Q: The target is a DUF4440 domain-containing protein from Streptomyces, and the binder is a 66-residue minibinder.

Target sequence: MPETPDTPDAPFLPGVPGRSPAVEAAIESELRLLDPEVRSSPEAFGTFLHPEFTEFGASGARWDRESIVKVLTARPDPGGRATTTSGMRGVQLAEDVVHLTFDTDTNGRLVHRSSLWRRTPEGWLLWFHQGTPFTPEPAPGD

Starting binder: MFKGKLSDYALMYYYDPLMKALNAAADEGLSIRAAARRIDMDYDMLRRLLRQPNPNFREVRRRLRQ

Structure prediction before any mutation:
């Protein structure tokens, strides 16, 4: 069932935080990339990536669609905990561009992430990604 | 299995098995280069990966031979 807004909403404006249908679609697609079913299928994973996809890795390496799919194709069967996300925020920067920022936690590896999704005839495809690993601030009372 | 460079996106999926393999290599007294061979990862990639901010990477790097 579609959700009904319960307040008068301002029209979506480029660069204004909020959840337009485009932002919701990009968020759903980003979360699908984290789904164990998708990550275990290089073909499925590749369908989310724009042909011109680029990633700057935290090590300084540059990746493209072919190199990521190649790595996933060669992978062992992954085990362990799922990645959790937090702080998901999306902004529609243009009719066909959504910028997402979020954090991931993979068994203690924390990363600030930035993704750019682009609209295509096949739907929203991931056009750019960059992650910045970080160490959390110590909790008060440690 | 990591003949090329490892994407940070892909690392999300392989972090737990990677840490398990690296900790096992450290338990065996292997060098970073031998650990890289064990997991079929580019040596320079593994060295750079283990320098990222992550307490688990720091600990295993300390335990592996240089």
């Amino acid at each position: 069932m579609p959700e009904t807004p319960d307040t008068p909403d301002a029209p979506f404006l480029p660069g204004v935080p909020g959840r337009s249908p485009a932002v919701e679609a990009a968020i759903e697609s980003e979360l699908r990339l984290l789904d164990p079913e998708v990550r275990s299928s290089p073909e499925a994973f590749g369908t989310f990536l724009h042909p011109e996809f680029t990633e700057f890795g935290a090590s300084g390496a540059r990746w493209d669609r072919e190199s990521i799919v190649k790595v996933l194709t060669a992978r062992p069967d992954p085990g362990g905990r799922a990645t959790t996300t937090s702080g998901m925020r999306g902004v529609q920067l243009a009719e066909d561009v959504v910028h997402l920022t979020f954090d991931t936690d993979t068994n203690g590896r924390l990363v600030h992430r930035s993704s750019l999704w682009r609209r295509t005839p096949e739907g929203w495809l991931l056009w750019f990604h960059q992650g910045t690993p970080f160490t959390p601030e110590p909790a008060p009372g440690d | 299995m990591f003949k090329g460079k490892l994407s940070d996106y892909a690392l999300m999926y392989y972090y737990d098995p990677l840490m398990k393999a690296l900790n096992a290599a450290a338990d065996e007294g292997l060098s970073i280069r031998a650990a890289a061979r064990r997991i079929d990862m580019d040596y320079d990639m593994l060295r750079r990966l283990l320098r990222q901010p992550n307490p688990n990477f720091r600990e295993v790097r300390r335990r592996l031979r240089q």

What is the site on the target like?

A: It spans helices, strands and loops, mixing nonpolar side chains such as Leu33, Phe45, Trp63 and Ile68 with charged ones such as Glu30, Glu55, Arg75 and Arg109. All structures here are models, and the effects on binding are computed from them, not measured.

Q: Each design is compared with the incumbent, the best so far. What does Tyr13Glu do in the binder's first helix?

A: It ranks lower than the start. An aromatic ring gives way to a negative charge, but neither binder can be placed reliably on the target, so there are no contacts to explain the drop.

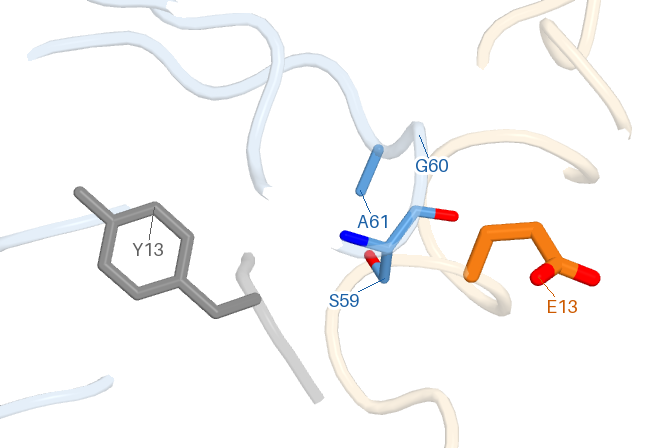
Tyr13Glu, with the old binder laid onto the new pose: old side chain gray, new one orange, and target Ser59, Gly60 and Ala61 blue. These views use one predicted model apiece and draw its polar contacts as dashes; the discussion ignores those that don't recur across predictions.

Q: What about Leu11Phe, in the same helix?

A: This also scores below the start. The side chain stays hydrophobic while becoming larger and more rigid. The binder's placement remains uncertain, leaving the cause open.

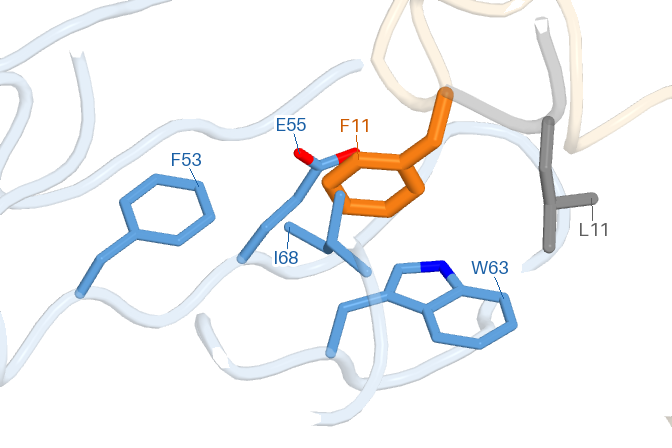
Leu11Phe with target Phe53, Glu55, Trp63 and Ile68, the old binder laid onto the new pose.

Q: And Tyr9Lys/Asn56Gln, in helices 1 and 4?

A: The pair is predicted to be harmful, so the start remains the incumbent. One substitution trades a ring for a positive charge, and the other lengthens an amide. They come together and without a dependable pose, so neither can be singled out.

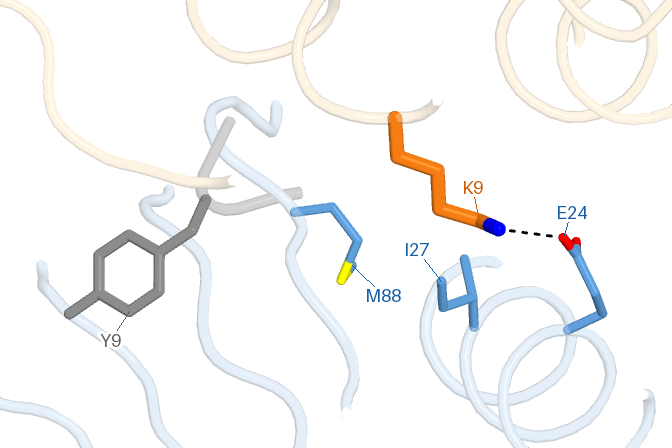
Tyr9Lys with target Glu24, Ile27 and Met88, the old binder laid onto the new pose.

Q: How does the loop substitution Asn54Asp fare?

A: It ranks far higher and becomes the incumbent. The binder now has a well-defined pose, in which its Asp54 lies against target Arg109 and forms a salt bridge with it. Aspartate is nearly the same shape as asparagine, which suggests that the added negative charge helps anchor the loop.

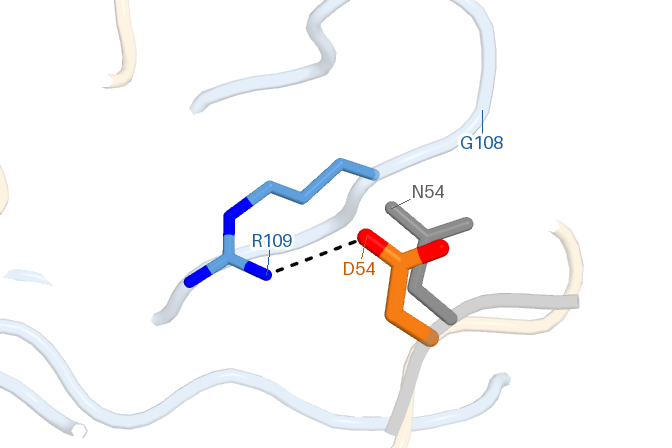
Asn54Asp with target Gly108 and Arg109.

Q: With Asp54 carried forward, what does Ser7Leu do, just before helix 1?

A: It scores far below the incumbent. Binder Ser7 hydrogen-bonds to target Glu55 and nestles against Trp63 and Ile68; with leucine, the binder has no reliable placement. Those two neighbours might seem to invite a hydrophobic residue, but there is probably room only for a small one.

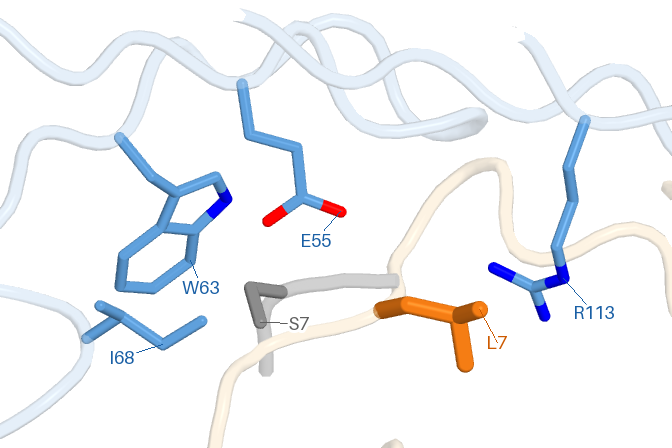
Ser7Leu laid onto the earlier design's pose, with target Glu55, Trp63, Ile68 and Arg113.

Q: What happens with Leu11His?

A: The prediction is that it is very harmful. Binder Leu11 rests against target Arg109, and with histidine the pose becomes uncertain. Leucine can cover the hydrocarbon part of an arginine side chain, and a ring may fit less well, which would also agree with the phenylalanine result.

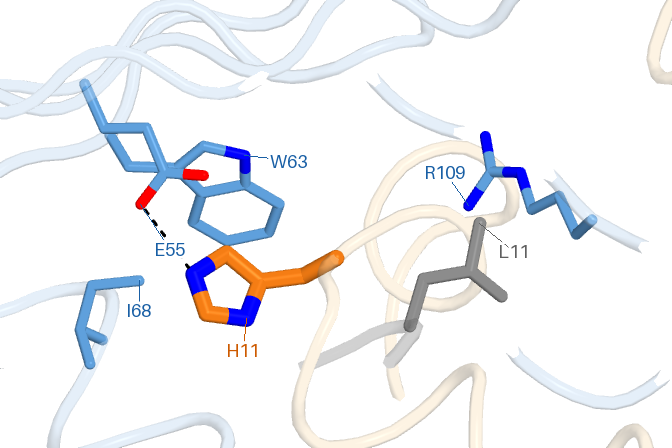
Leu11His with target Glu55, Trp63, Ile68 and Arg109.

Q: And Gln52Glu, in the loop that holds Asp54?

A: It is predicted to be harmless, ranking about level, and the incumbent stays. The hydrogen bond from binder Gln52 to target Arg109 becomes a salt bridge, and contact with target Pro133 persists. However, binder Asp54 loses its own bridge to that arginine, so the two acids may be competing. Elsewhere, binder Tyr9 gains contact with target Leu34, while binder Ser7 loses its hydrogen bond.

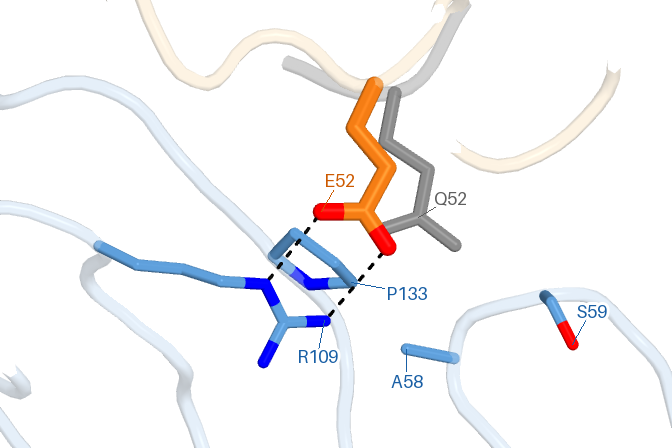
Gln52Glu with target Ala58, Ser59, Arg109 and Pro133.

Q: Where does Tyr13Phe rank?

A: Higher, and it becomes the incumbent. Binder Tyr13 hydrogen-bonds to the backbone of target Leu33 and lies against Arg39 and Phe45. Phenylalanine gives up that bond, keeps both other contacts and adds target Leu72. Nearby, binder Tyr9 exchanges target Ile68 for Leu34, and binder Tyr14 reaches target Val71. This largely nonpolar patch seems to want the ring without the hydroxyl, consistent with glutamate's lower rank here.

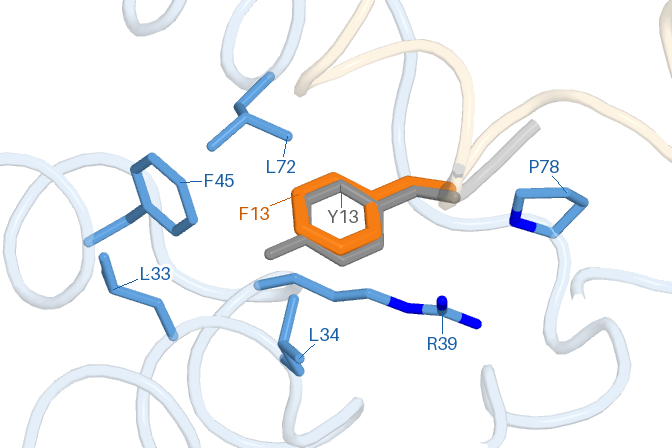
Tyr13Phe with target Leu33, Leu34, Arg39, Phe45 and Leu72.

Q: Building on Phe13 and Asp54, what comes of Leu6Ala/Gln52Met, both in loops?

A: That design ranks far lower and lacks a dependable pose. In the incumbent, binder Leu6 touches target Val71, while binder Gln52 meets target Ala58 and Pro133 and hydrogen-bonds to Arg109. Alanine offers less nonpolar surface, and methionine lacks the amide for that bond. Either loss, or both, could be responsible.

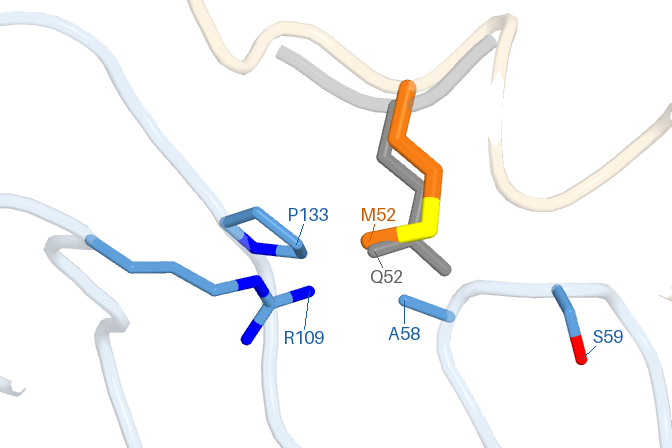
Gln52Met with target Ala58, Ser59, Arg109 and Pro133.

Q: What about Asp8His/Tyr14Lys, both in helix 1?

A: It scores far below the incumbent, and its placement is unclear. Binder Asp8 lies against target Gly57 and Ala58, hydrogen-bonding to the latter's backbone. Its own backbone bonds to target Glu55, although their negative charges sit close. Binder Tyr14 contacts target Val71, Leu72, Arg75 and Pro78, and bonds to the Arg75 backbone. Any relief from charge repulsion is apparently outweighed, but the two substitutions' effects cannot be separated.

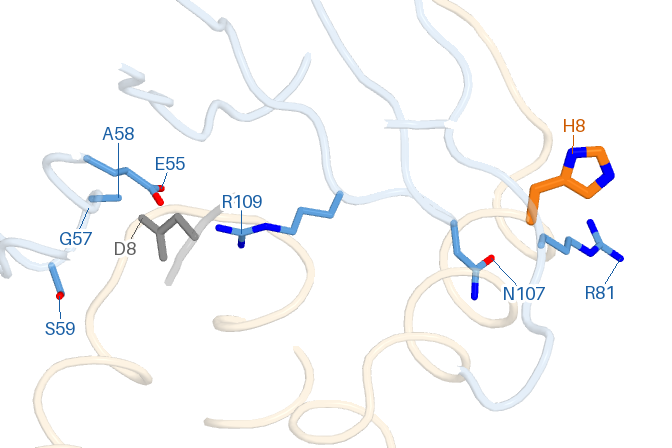
Asp8His laid onto the earlier design's pose, with target residues including Glu55, Gly57, Ala58 and Ser59.

Q: And Leu30Met/Met45Tyr, in a loop and helix 3?

A: This pair scores far above the incumbent and replaces it. Binder position 30 has no consistent contact with the target as either residue. Binder Met45 touches target Trp63, whereas Tyr45 lies against Ser59. Binder Tyr9 regains target Ile68 and leaves Leu34, binder Ser7 loses its bond to target Glu55, and binder Met12 leaves target Arg113. These small exchanges do not readily explain so large a gain, and neither substitution can be credited alone.

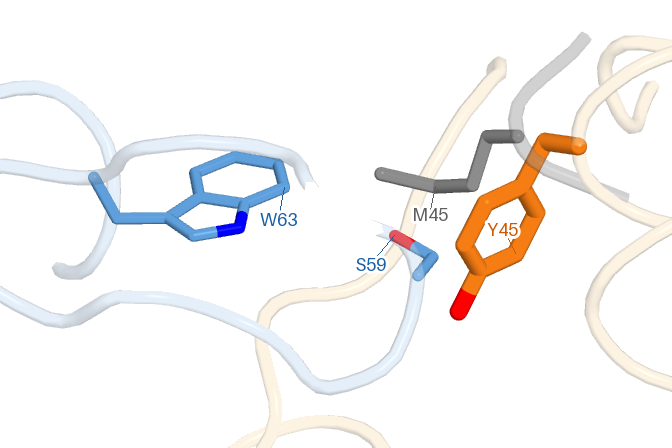
Met45Tyr with target Ser59 and Trp63.

Q: With Met30 and Tyr45 kept too, how does the loop pair Phe2Trp/Asp54Leu do?

A: It is predicted to be very harmful. Binder Trp2 still touches target Arg75 but lacks the backbone hydrogen bond that Phe2 makes. Binder Leu54 stays against target Arg109 but cannot form a salt bridge. Binder Asn56 also loses a hydrogen bond to target Asn107, while binder Pro53 gains one to target Thr135. The missing charge is a plausible cause, though the tryptophan may contribute.

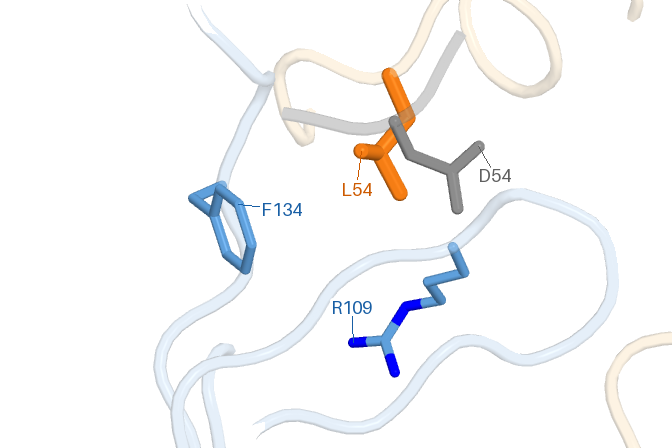
Asp54Leu with target Arg109 and Phe134.

Q: What is the effect of Ser7Arg?

A: The design ranks far lower. Binder Ser7 sits against target Trp63 and Ile68, and arginine leaves the binder without a settled pose. Serine no longer has its hydrogen bond in this incumbent, so excess bulk is the simplest reading of both the leucine and arginine results.

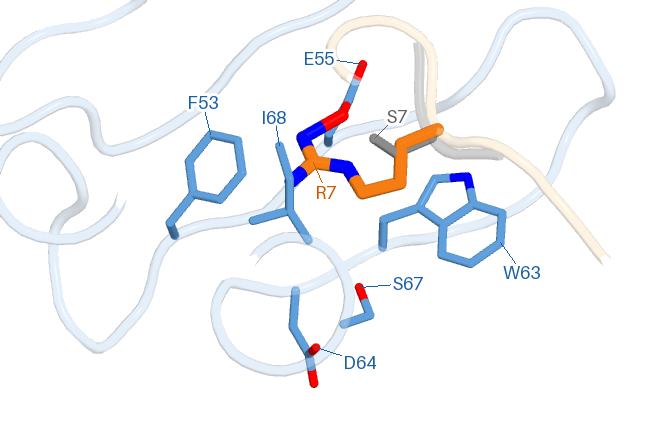
Ser7Arg with target residues including Glu55, Trp63, Asp64 and Ile68.

Q: How about Gln52Tyr?

A: It scores far below the incumbent. Binder Gln52 bonds to target Arg109 and touches Pro133; tyrosine instead lies against target Ala58 and Ser59 and hydrogen-bonds to their backbone. Binder Asp16 also gains a salt bridge with target Arg81. These new contacts apparently cannot replace the link to Arg109, which the harmless glutamate preserves.

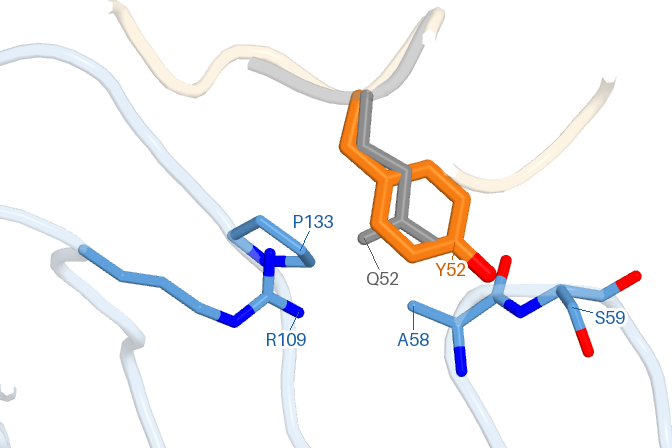
Gln52Tyr with target Ala58, Ser59, Arg109 and Pro133.

Q: And Asp54Glu?

A: It ranks lower. Binder Glu54 keeps the charge and still touches target Arg109, but the salt bridge is gone, and binder Pro53 loses contact with target Phe134. Contacts gained by binder Lys3, Tyr9 and Met12 do not make up the difference. The extra methylene probably puts the carboxylate out of position, so reach seems to matter along with charge.

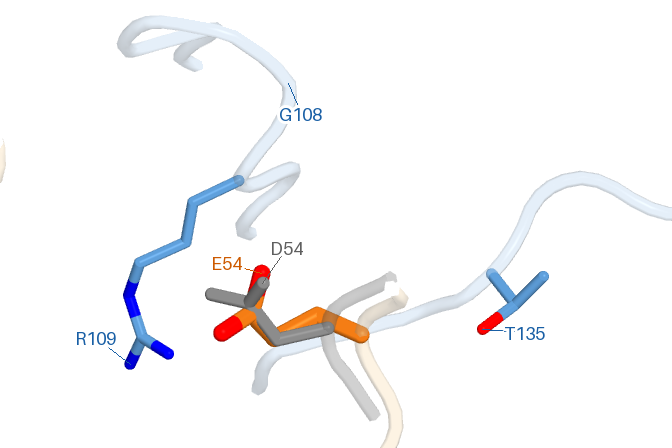
Asp54Glu with target Gly108, Arg109 and Thr135.

Q: What does Tyr9Gln do in helix 1?

A: It is predicted to be strongly harmful. Binder Tyr9 sits among target Leu33, Phe45, Ile68, Leu126 and His129, hydrogen-bonding to Glu30 through its side chain and to Glu55 through its backbone. Glutamine retains only the Phe45 contact, and the pose shifts. The pocket appears to need a large ring with a polar tip, which neither glutamine nor the earlier lysine supplies.

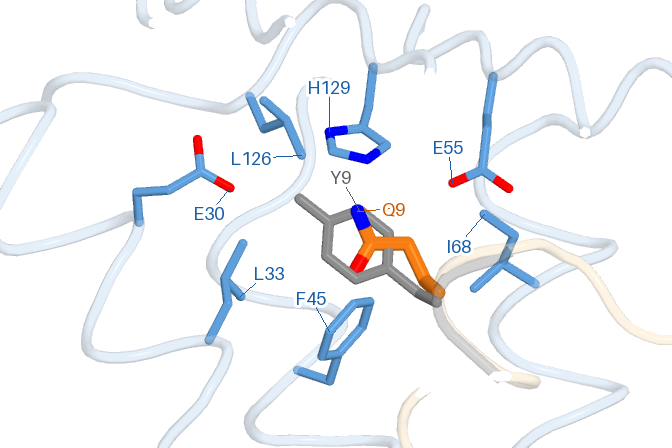
Tyr9Gln with target Glu30, Leu33, Phe45, Glu55, Ile68, Leu126 and His129.

Q: How does Leu6Gln compare?

A: It scores below the incumbent. Binder Leu6 now rests on target Arg75, whereas glutamine only grazes target Trp63 and Val71. Binder Ser7 recovers its hydrogen bond and binder Asp8 and Met12 gain contacts, but binder Tyr9 loses target Ile68. A sizeable nonpolar side chain probably seats this loop better.

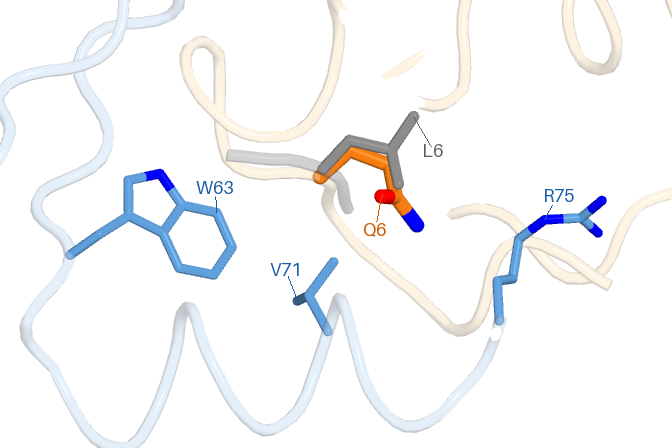
Leu6Gln with target Trp63, Val71 and Arg75.

Q: Which design ranks highest overall?

A: The one carrying Tyr13Phe/Leu30Met/Met45Tyr/Asn54Asp. It scores far above the start, and its interface is predicted with confidence.

Its sequence: MFKGKLSDYALMFYYDPLMKALNAAADEGMSIRAAARRIDMDYDYLRRLLRQPDPNFREVRRRLRQ

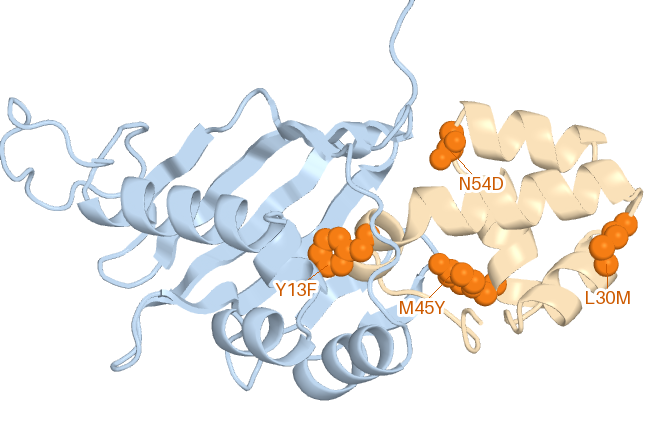
The whole final complex, with the target pale blue, the binder pale orange and side chains that differ from the start as orange spheres.

Q: What does this target want from a binder?

A: The predictions favor two anchoring regions. One is the binder's first helix and the loop before it: tyrosine at 9 to fill the pocket beside target Glu30, phenylalanine at 13 against target Phe45 and Leu72, a small residue at 7, and leucines at 6 and 11. The other is the binder loop facing target Arg109, with the short acid aspartate at 54 and glutamine or glutamate at 52. Binder Asp8 with Tyr14, and Met30 with Tyr45, are also favored, though only as pairs.

The predictions argue against bulk at binder position 7, rings at 11 or 52, losing the ring at 9 or 13, and lengthening or neutralizing the acid at 54. They tend to reward side chains of the right size and reach over simply adding polar contacts.